Substitutions in a minibinder against a KOW domain-containing protein

The target is a KOW domain-containing protein from Nocardiaceae.

Target sequence: MSSRAFGPGDVVIFPDGPFSGICGIVREVDLGRATLRLELTEGVVHREGNVLRERRHAMTVAFDEVELM

Starting binder sequence: NKKKDRKYSREELKIAVMLAFRREYYKVKGLPPSAKLDEEGEKDMYIFGIKKFRNDPEFRNKLRKQFGEYFDDAEEIVDELYEKYINQ

Predicted complex (target, then binder):
């Protein structure tokens, strides 16, 4: 049953803290450490040579930092 | 000294600050979420956020509440962004 546990492809949201309101897509679940590797759905623009690119940030967070959407 | 058990790296907190500035800019300018900015627009967005953080107590307080224990880090990050985008 996937609705109570995190799985790859799930969409989560930060309910508070520095990333409050930002969504992420779960890419990996680490049950032993109780962490998720997320890809944020919003990115920061930065310069690569002469081209501006939006890069979605990947980050690892604890289960208790996000909620399933 | 309270730097133990940090949930976010300095680089992650920088991303959080920049995303907060982006959201405020889009809100104030009335931009749709899908709007794309060119290079000058992106610079304007971050300059806007830096100046608003420094000069608007309401926005600063909003970010103080949002960043909580990371607010000192957020202030340092904004100073770094100031040097990059304004004082370069």

All structures and binding effects described here are computational predictions, and none comes from an experimental measurement.

The first candidate is F67R, made on the starting design, which serves as the template (the best design so far). The binder's Phe67, in helix 3, rests against target Pro18. This candidate is predicted to bind worse. Arg67 still touches Pro18 and hydrogen-bonds to its backbone, but the neighboring binder residue Gln66 loses both of those interactions. The arginine may simply displace a useful neighbor.

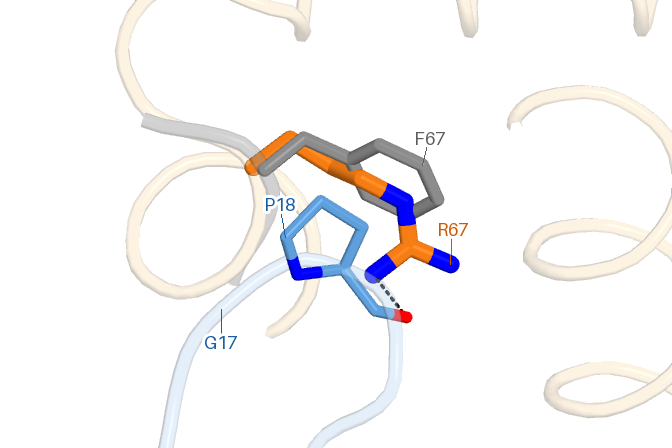
F67R near target Gly17 and Pro18, with the old side chain in gray, the new one in orange and target residues in blue. Only one of the repeated predictions is pictured each time, with dashes for its possible hydrogen bonds; only those that persist from model to model count as bonds in the text.

K2N changes a loop residue near the binder's N-terminus, where Lys2 has no lasting contact with the target. Predicted binding is essentially unchanged. Asn2 also stays clear of the target, so removing this positive charge probably matters little to the interface.

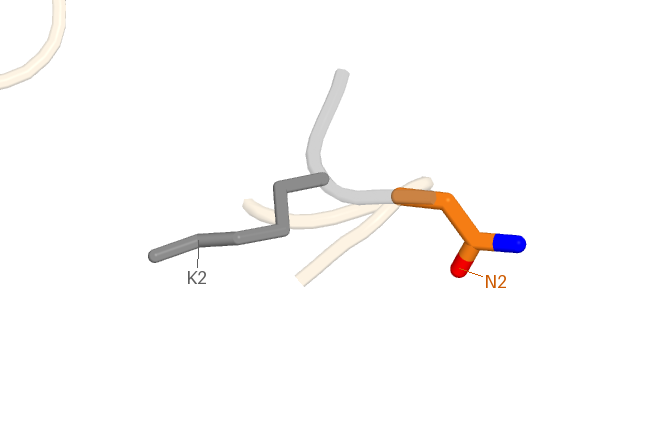
K2N, with no target residue near enough to be drawn.

L13R and I15Y come together in helix 1. The binder's Leu13 lies against target Pro18, and its Ile15 against target Val44 and His57. The pair is predicted to bind far worse. Tyr15 keeps the old partners, reaches target Phe19 and Leu40, and hydrogen-bonds to the backbones of target Glu42 and His57, while Arg13 has no stable contact. Lost nonpolar cover on Pro18, crowding by the tyrosine, or both could be responsible.

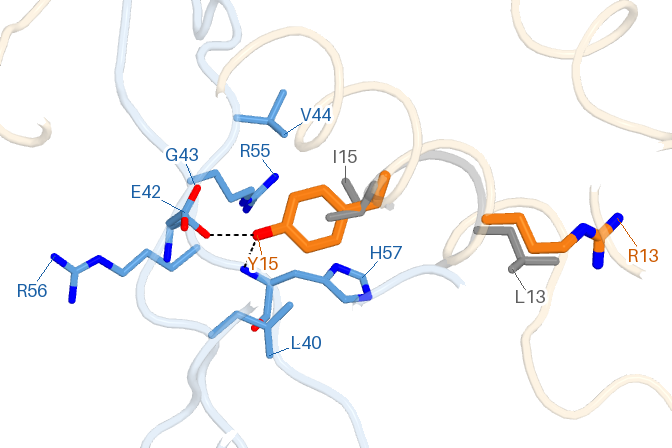
I15Y and L13R, with target residues including Leu40, Glu42, Val44 and His57.

I15V, alone, shortens the binder side chain that meets target Val44 and His57. The candidate is predicted to bind about as well as the template. Val15 keeps His57 and loses Val44. Valine retains the branched, nonpolar character of isoleucine, which is apparently enough here.

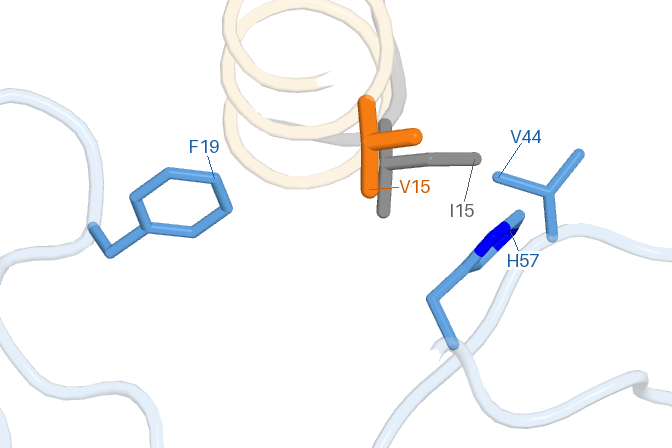
I15V beside target Phe19, Val44 and His57.

F67N replaces the binder's aromatic ring on target Pro18 with a small amide. Predicted binding stays about the same. Asn67 only grazes the proline, which suggests that close packing from this position is dispensable, even though aromatic rings generally sit well on prolines.

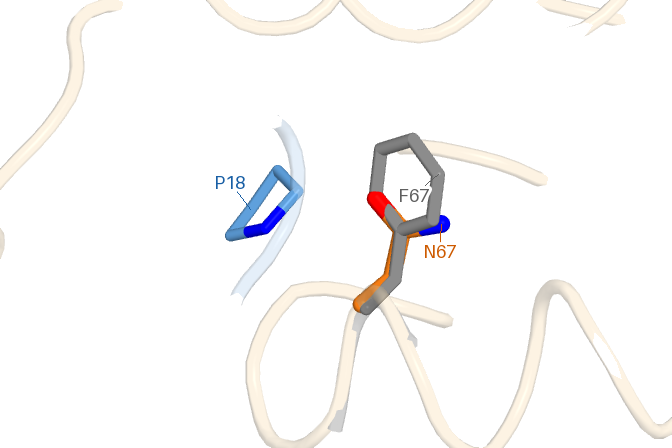
F67N next to target Pro18.

K7R falls in the loop before helix 1, where the binder's Lys7 just brushes target Glu65. The result is neither a better nor a poorer predicted binder. Arg7 lies against Glu65 and forms a salt bridge with target Asp64, and binder Leu19 picks up target Phe19. Exposed salt bridges compete with water, which may be why this one adds no clear benefit.

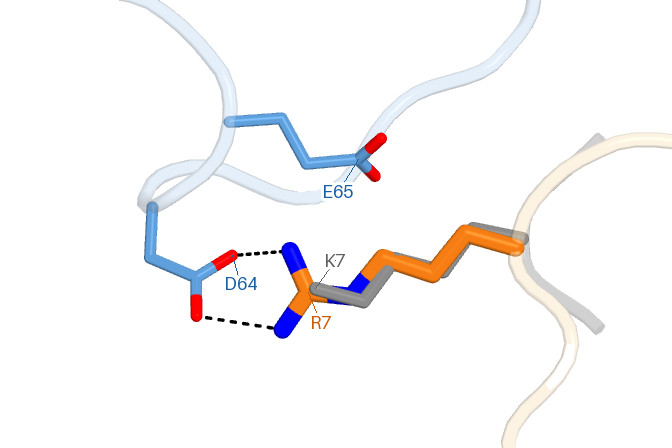
K7R with target Asp64 and Glu65.

The next candidate combines I15A with E42F. The binder's Ile15 contacts target Val44 and His57, and its Glu42, in helix 2, contacts target Val45. This is a poorer predicted binder. Ala15 keeps only His57, while Phe42 keeps Val45 and adds target Glu54. Among other shifts, binder Arg22 pairs with Glu54, and binder Glu39 loses its salt bridge to target Arg47 and its contact with target Leu52. Alanine may be too small, or the phenylalanine may disturb its surroundings; the two cannot be separated.

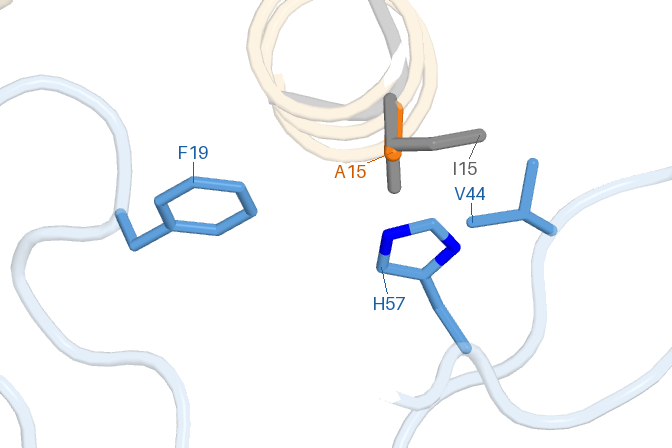
I15A beside target Phe19, Val44 and His57.

E12T and E39V remove two acidic side chains from the binder. Glu12, in helix 1, touches target Phe19, His57 and Met59, while Glu39, in a loop, pairs with target Arg47 and touches target Leu52. Predicted binding hardly moves. Thr12 retains only Phe19, and Val39 only Leu52. Meanwhile binder Leu19 reaches target Phe19, and binder Arg22 bonds to target Glu54 and the backbone of Gly43. These gains may offset the losses, or the lost contacts may be worth little.

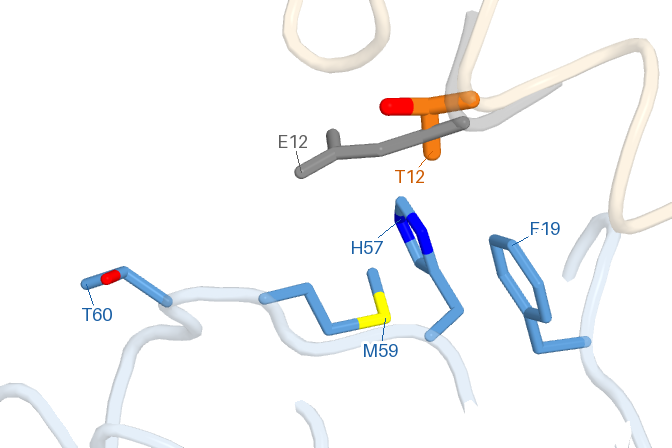
E12T near target Phe19, His57, Met59 and Thr60.

F67L puts an aliphatic side chain where the binder's phenylalanine meets target Pro18. The prediction is for worse binding. Leu67 still sits on the proline, and binder Ile15 even gains target Phe19. The contacts do not explain why leucine fares worse when asparagine is tolerated.

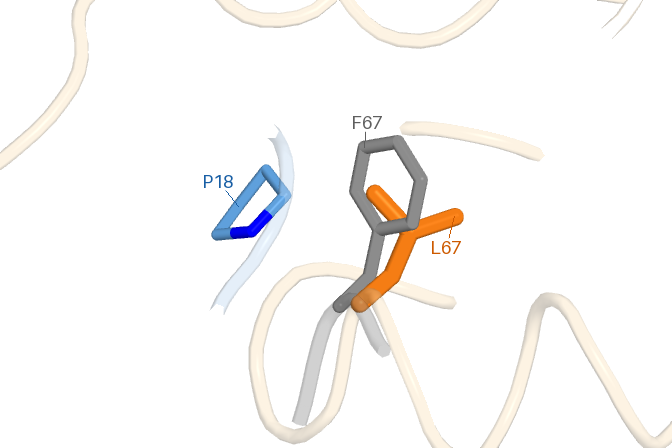
F67L next to target Pro18.

L19Y enlarges the binder's Leu19, a helix 1 residue lying against target Ile22, Glu42 and Gly43. The candidate and the template are predicted to bind about equally. Tyr19 touches target Phe19, Ile22, Leu40 and Glu42 and hydrogen-bonds to the backbone of that glutamate, while binder Arg22 bonds to the Gly43 backbone. The site seems to have room for a ring, although filling it brings no evident advantage.

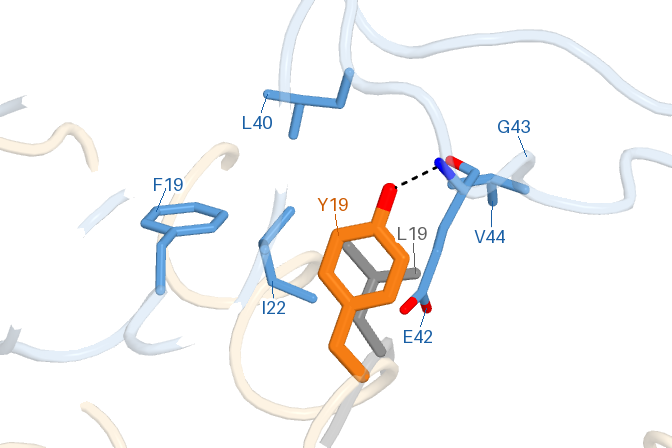
L19Y among target Phe19, Ile22, Leu40, Glu42, Gly43 and Val44.

Y8Q alters the loop before helix 1. The binder's Tyr8 spans target Pro18, Phe19 and Met59 and hydrogen-bonds to target Glu65. With glutamine, the design is predicted to bind worse. Gln8 holds on to Pro18 alone, and new contacts from binder Ile15, Leu19 and Arg22 do not make up the difference. Tyrosine probably suits this spot because its ring covers a nonpolar patch while its hydroxyl reaches an acid.

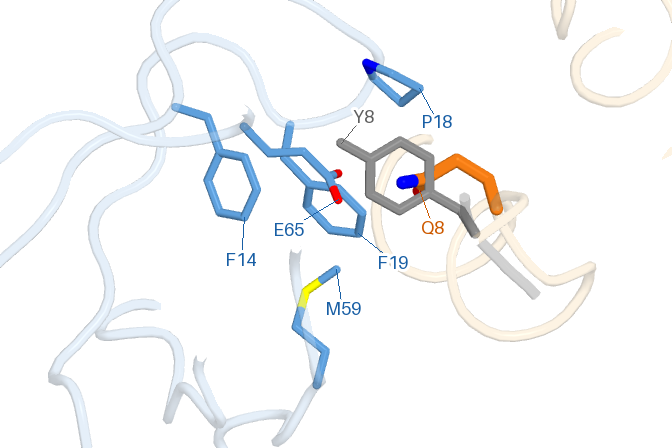
Y8Q with target Phe14, Pro18, Phe19, Met59 and Glu65.

In E12H, a ring replaces the binder glutamate that contacts target Phe19, His57 and Met59. A poorer predicted binder results. His12 keeps Phe19 and Met59 but loses His57. That loss is unlikely to be the whole reason, since the threonine candidate also lacks this contact; the bulkier, stiffer imidazole may fit the site less well.

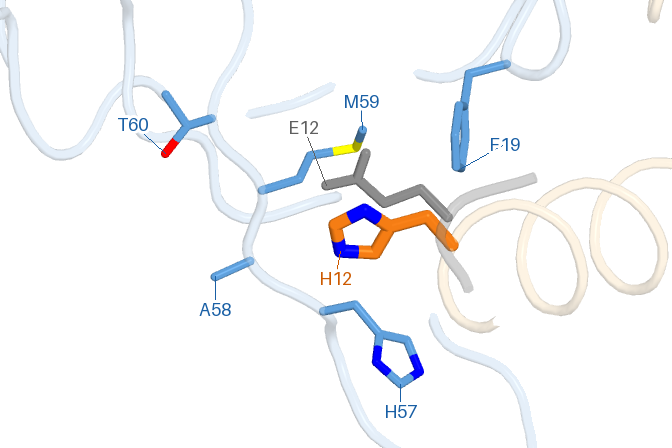
E12H near target Phe19, His57 and Met59.

A16Y is paired with F67I. The binder's Ala16, in helix 1, sits against target Pro18 and Phe19, and its Phe67 also touches Pro18. This candidate is predicted to bind much worse. The model gives no reliable placement of the binder, so new contacts cannot be described. A tyrosine may well not fit where an alanine approaches the target so closely, but Ile67 could also contribute.

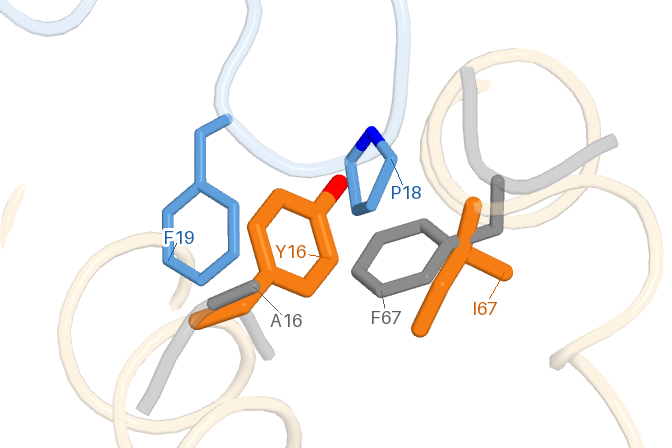
A16Y and F67I with target Pro18 and Phe19.

K7E and Q66V act at separate sites. The binder's Lys7 lightly touches target Glu65, and its Gln66, in helix 3, rests on target Pro18 and hydrogen-bonds to its backbone. Together they make a poorer predicted binder. Glu7 has no persistent contact, and Val66 keeps the packing without the hydrogen bond. Binder Tyr8 also loses target Met59, although binder Arg6 gains a salt bridge to Glu65, among other additions. Either the missing hydrogen bond or an acid placed near acidic target residues could account for the decline.

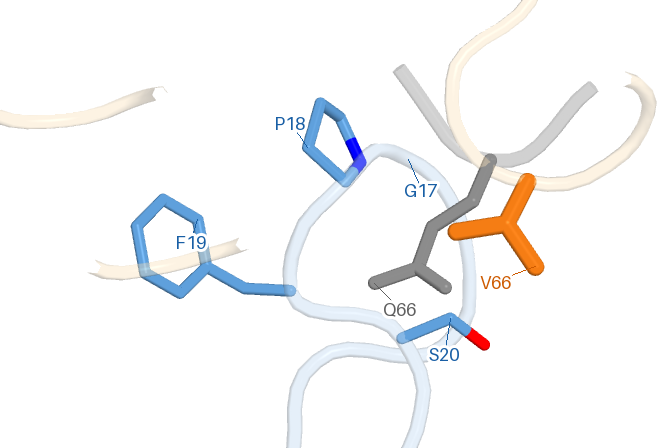
Q66V beside target Gly17, Pro18, Phe19 and Ser20.

Q66H changes only the binder glutamine that touches target Pro18 and bonds to its backbone. The candidate is predicted to bind worse than the template. His66 preserves both interactions and adds target Ser20, so the contacts offer no explanation. Perhaps the flexible glutamine makes the same bond with better geometry.

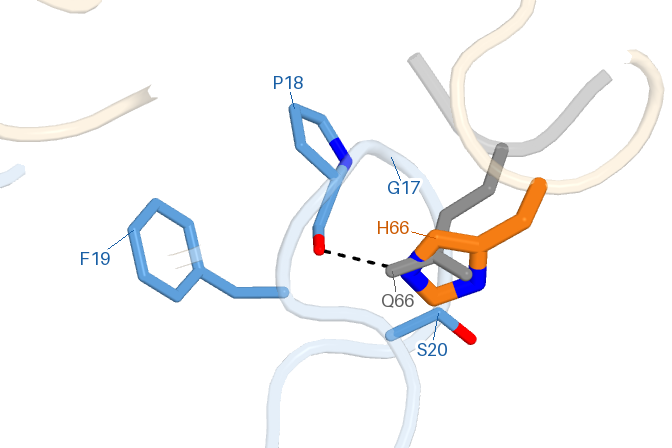
Q66H beside target Gly17, Pro18, Phe19 and Ser20.

L19N comes with D38E. The binder's Leu19 contacts target Ile22, Glu42 and Gly43, while its Asp38, in the loop before helix 2, only skims target Leu52. Predicted binding is worse. Asn19 keeps just Ile22, Glu38 remains marginal, and binder Glu12 loses target Phe19. A small polar residue on a largely nonpolar patch is the likelier cause, though neither substitution is tested alone.

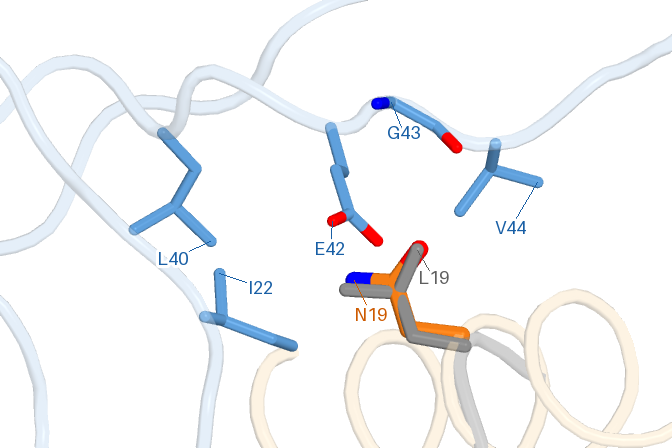
L19N near target Ile22, Leu40, Glu42, Gly43 and Val44.

D38Q swaps the same binder aspartate, with its faint contact to target Leu52, for a longer, neutral amide. The candidate is predicted to bind better and becomes the template. Gln38 itself still only skims Leu52. Elsewhere, binder Arg22 bonds to the backbone of target Gly43 and pairs with target Glu54, binder Glu42 gains target His46, and binder Glu39 loses Leu52. The effect seems indirect, perhaps a resettling of the loop once a negative charge is gone. The Arg22 contacts are an incomplete explanation, because they also appear in candidates that do not improve.

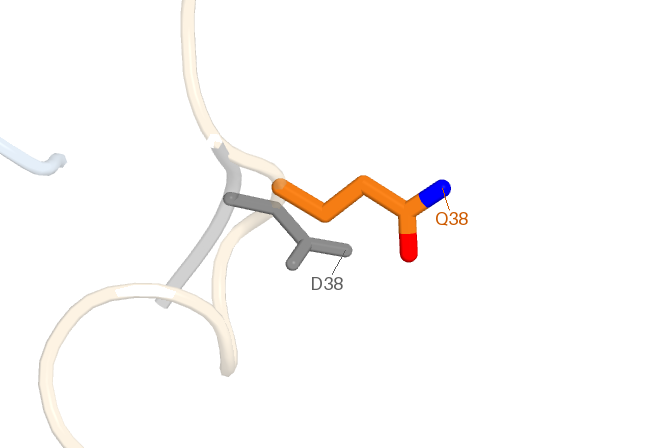
D38Q, with no target residue close enough to be shown.

E12D and I15V shorten two helix 1 side chains on the template carrying Gln38. Here the binder's Glu12 touches target Phe19 and Met59, and its Ile15 touches target Val44 and His57. This is a better predicted binder, and both substitutions are kept. Asp12 retains its packing and adds a hydrogen bond to His57, while Val15 keeps both partners. Binder Lys7 gains a salt bridge to target Glu65, and binder Leu19 loses target Gly43. The shorter acid may be better placed for His57. I15V alone makes little difference on the earlier template, which points toward Asp12, but the two may work together.

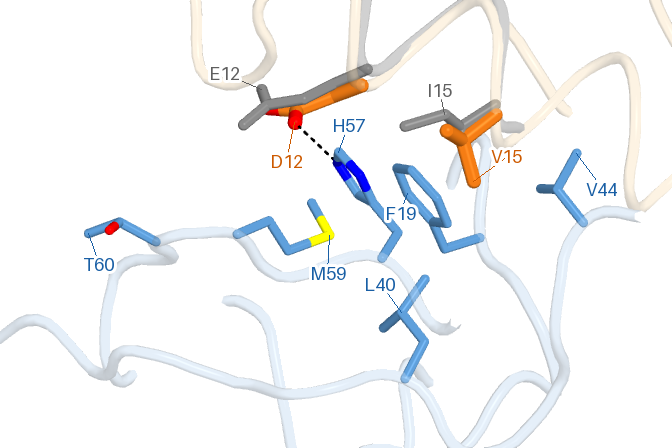
E12D and I15V with target residues including Phe19, Val44, His57 and Met59.

This last template is the best design overall. It carries E12D, I15V and D38Q and is predicted to bind far better than the starting design, with a confidently modelled interface.

Final binder sequence: NKKKDRKYSREDLKVAVMLAFRREYYKVKGLPPSAKLQEEGEKDMYIFGIKKFRNDPEFRNKLRKQFGEYFDDAEEIVDELYEKYINQ

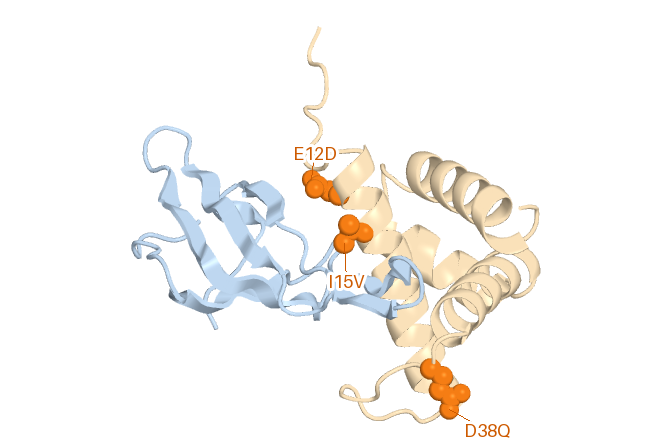
The final complex, with the target in pale blue, the binder in pale orange and the side chains that differ from the start as orange spheres.

The predictions favor a binder that covers the target's Pro18 and Phe19 closely. Binder Tyr8, Leu13, Ala16, Gln66 and Phe67 surround this loop. Tyrosine at position 8 and glutamine at 66 have the most direct support, each combining packing with a hydrogen bond. Leucine at 13 and a small residue at 16 look prudent, although the evidence comes from paired substitutions. Position 67 accepts phenylalanine or asparagine, but arginine and leucine are disfavored.

Along the rest of helix 1, the predictions favor a short acid at binder position 12, facing target His57, together with valine at 15, against target Val44. Position 19 takes leucine or tyrosine over target Ile22. Binder Arg22, Glu39 and helix 2 extend the interface across target Gly43 to Arg47 and on to Glu54, and neutral glutamine is preferred to aspartate at binder position 38 despite having almost no contact.

The predictions argue against histidine at binder positions 12 and 66 and, less certainly, against bulky rings at 15 and 16, alanine at 15, a small polar residue at 19, and charge on Pro18. Extra contacts alone often bring no predicted gain, and this target appears to favor modest changes that preserve the existing fit.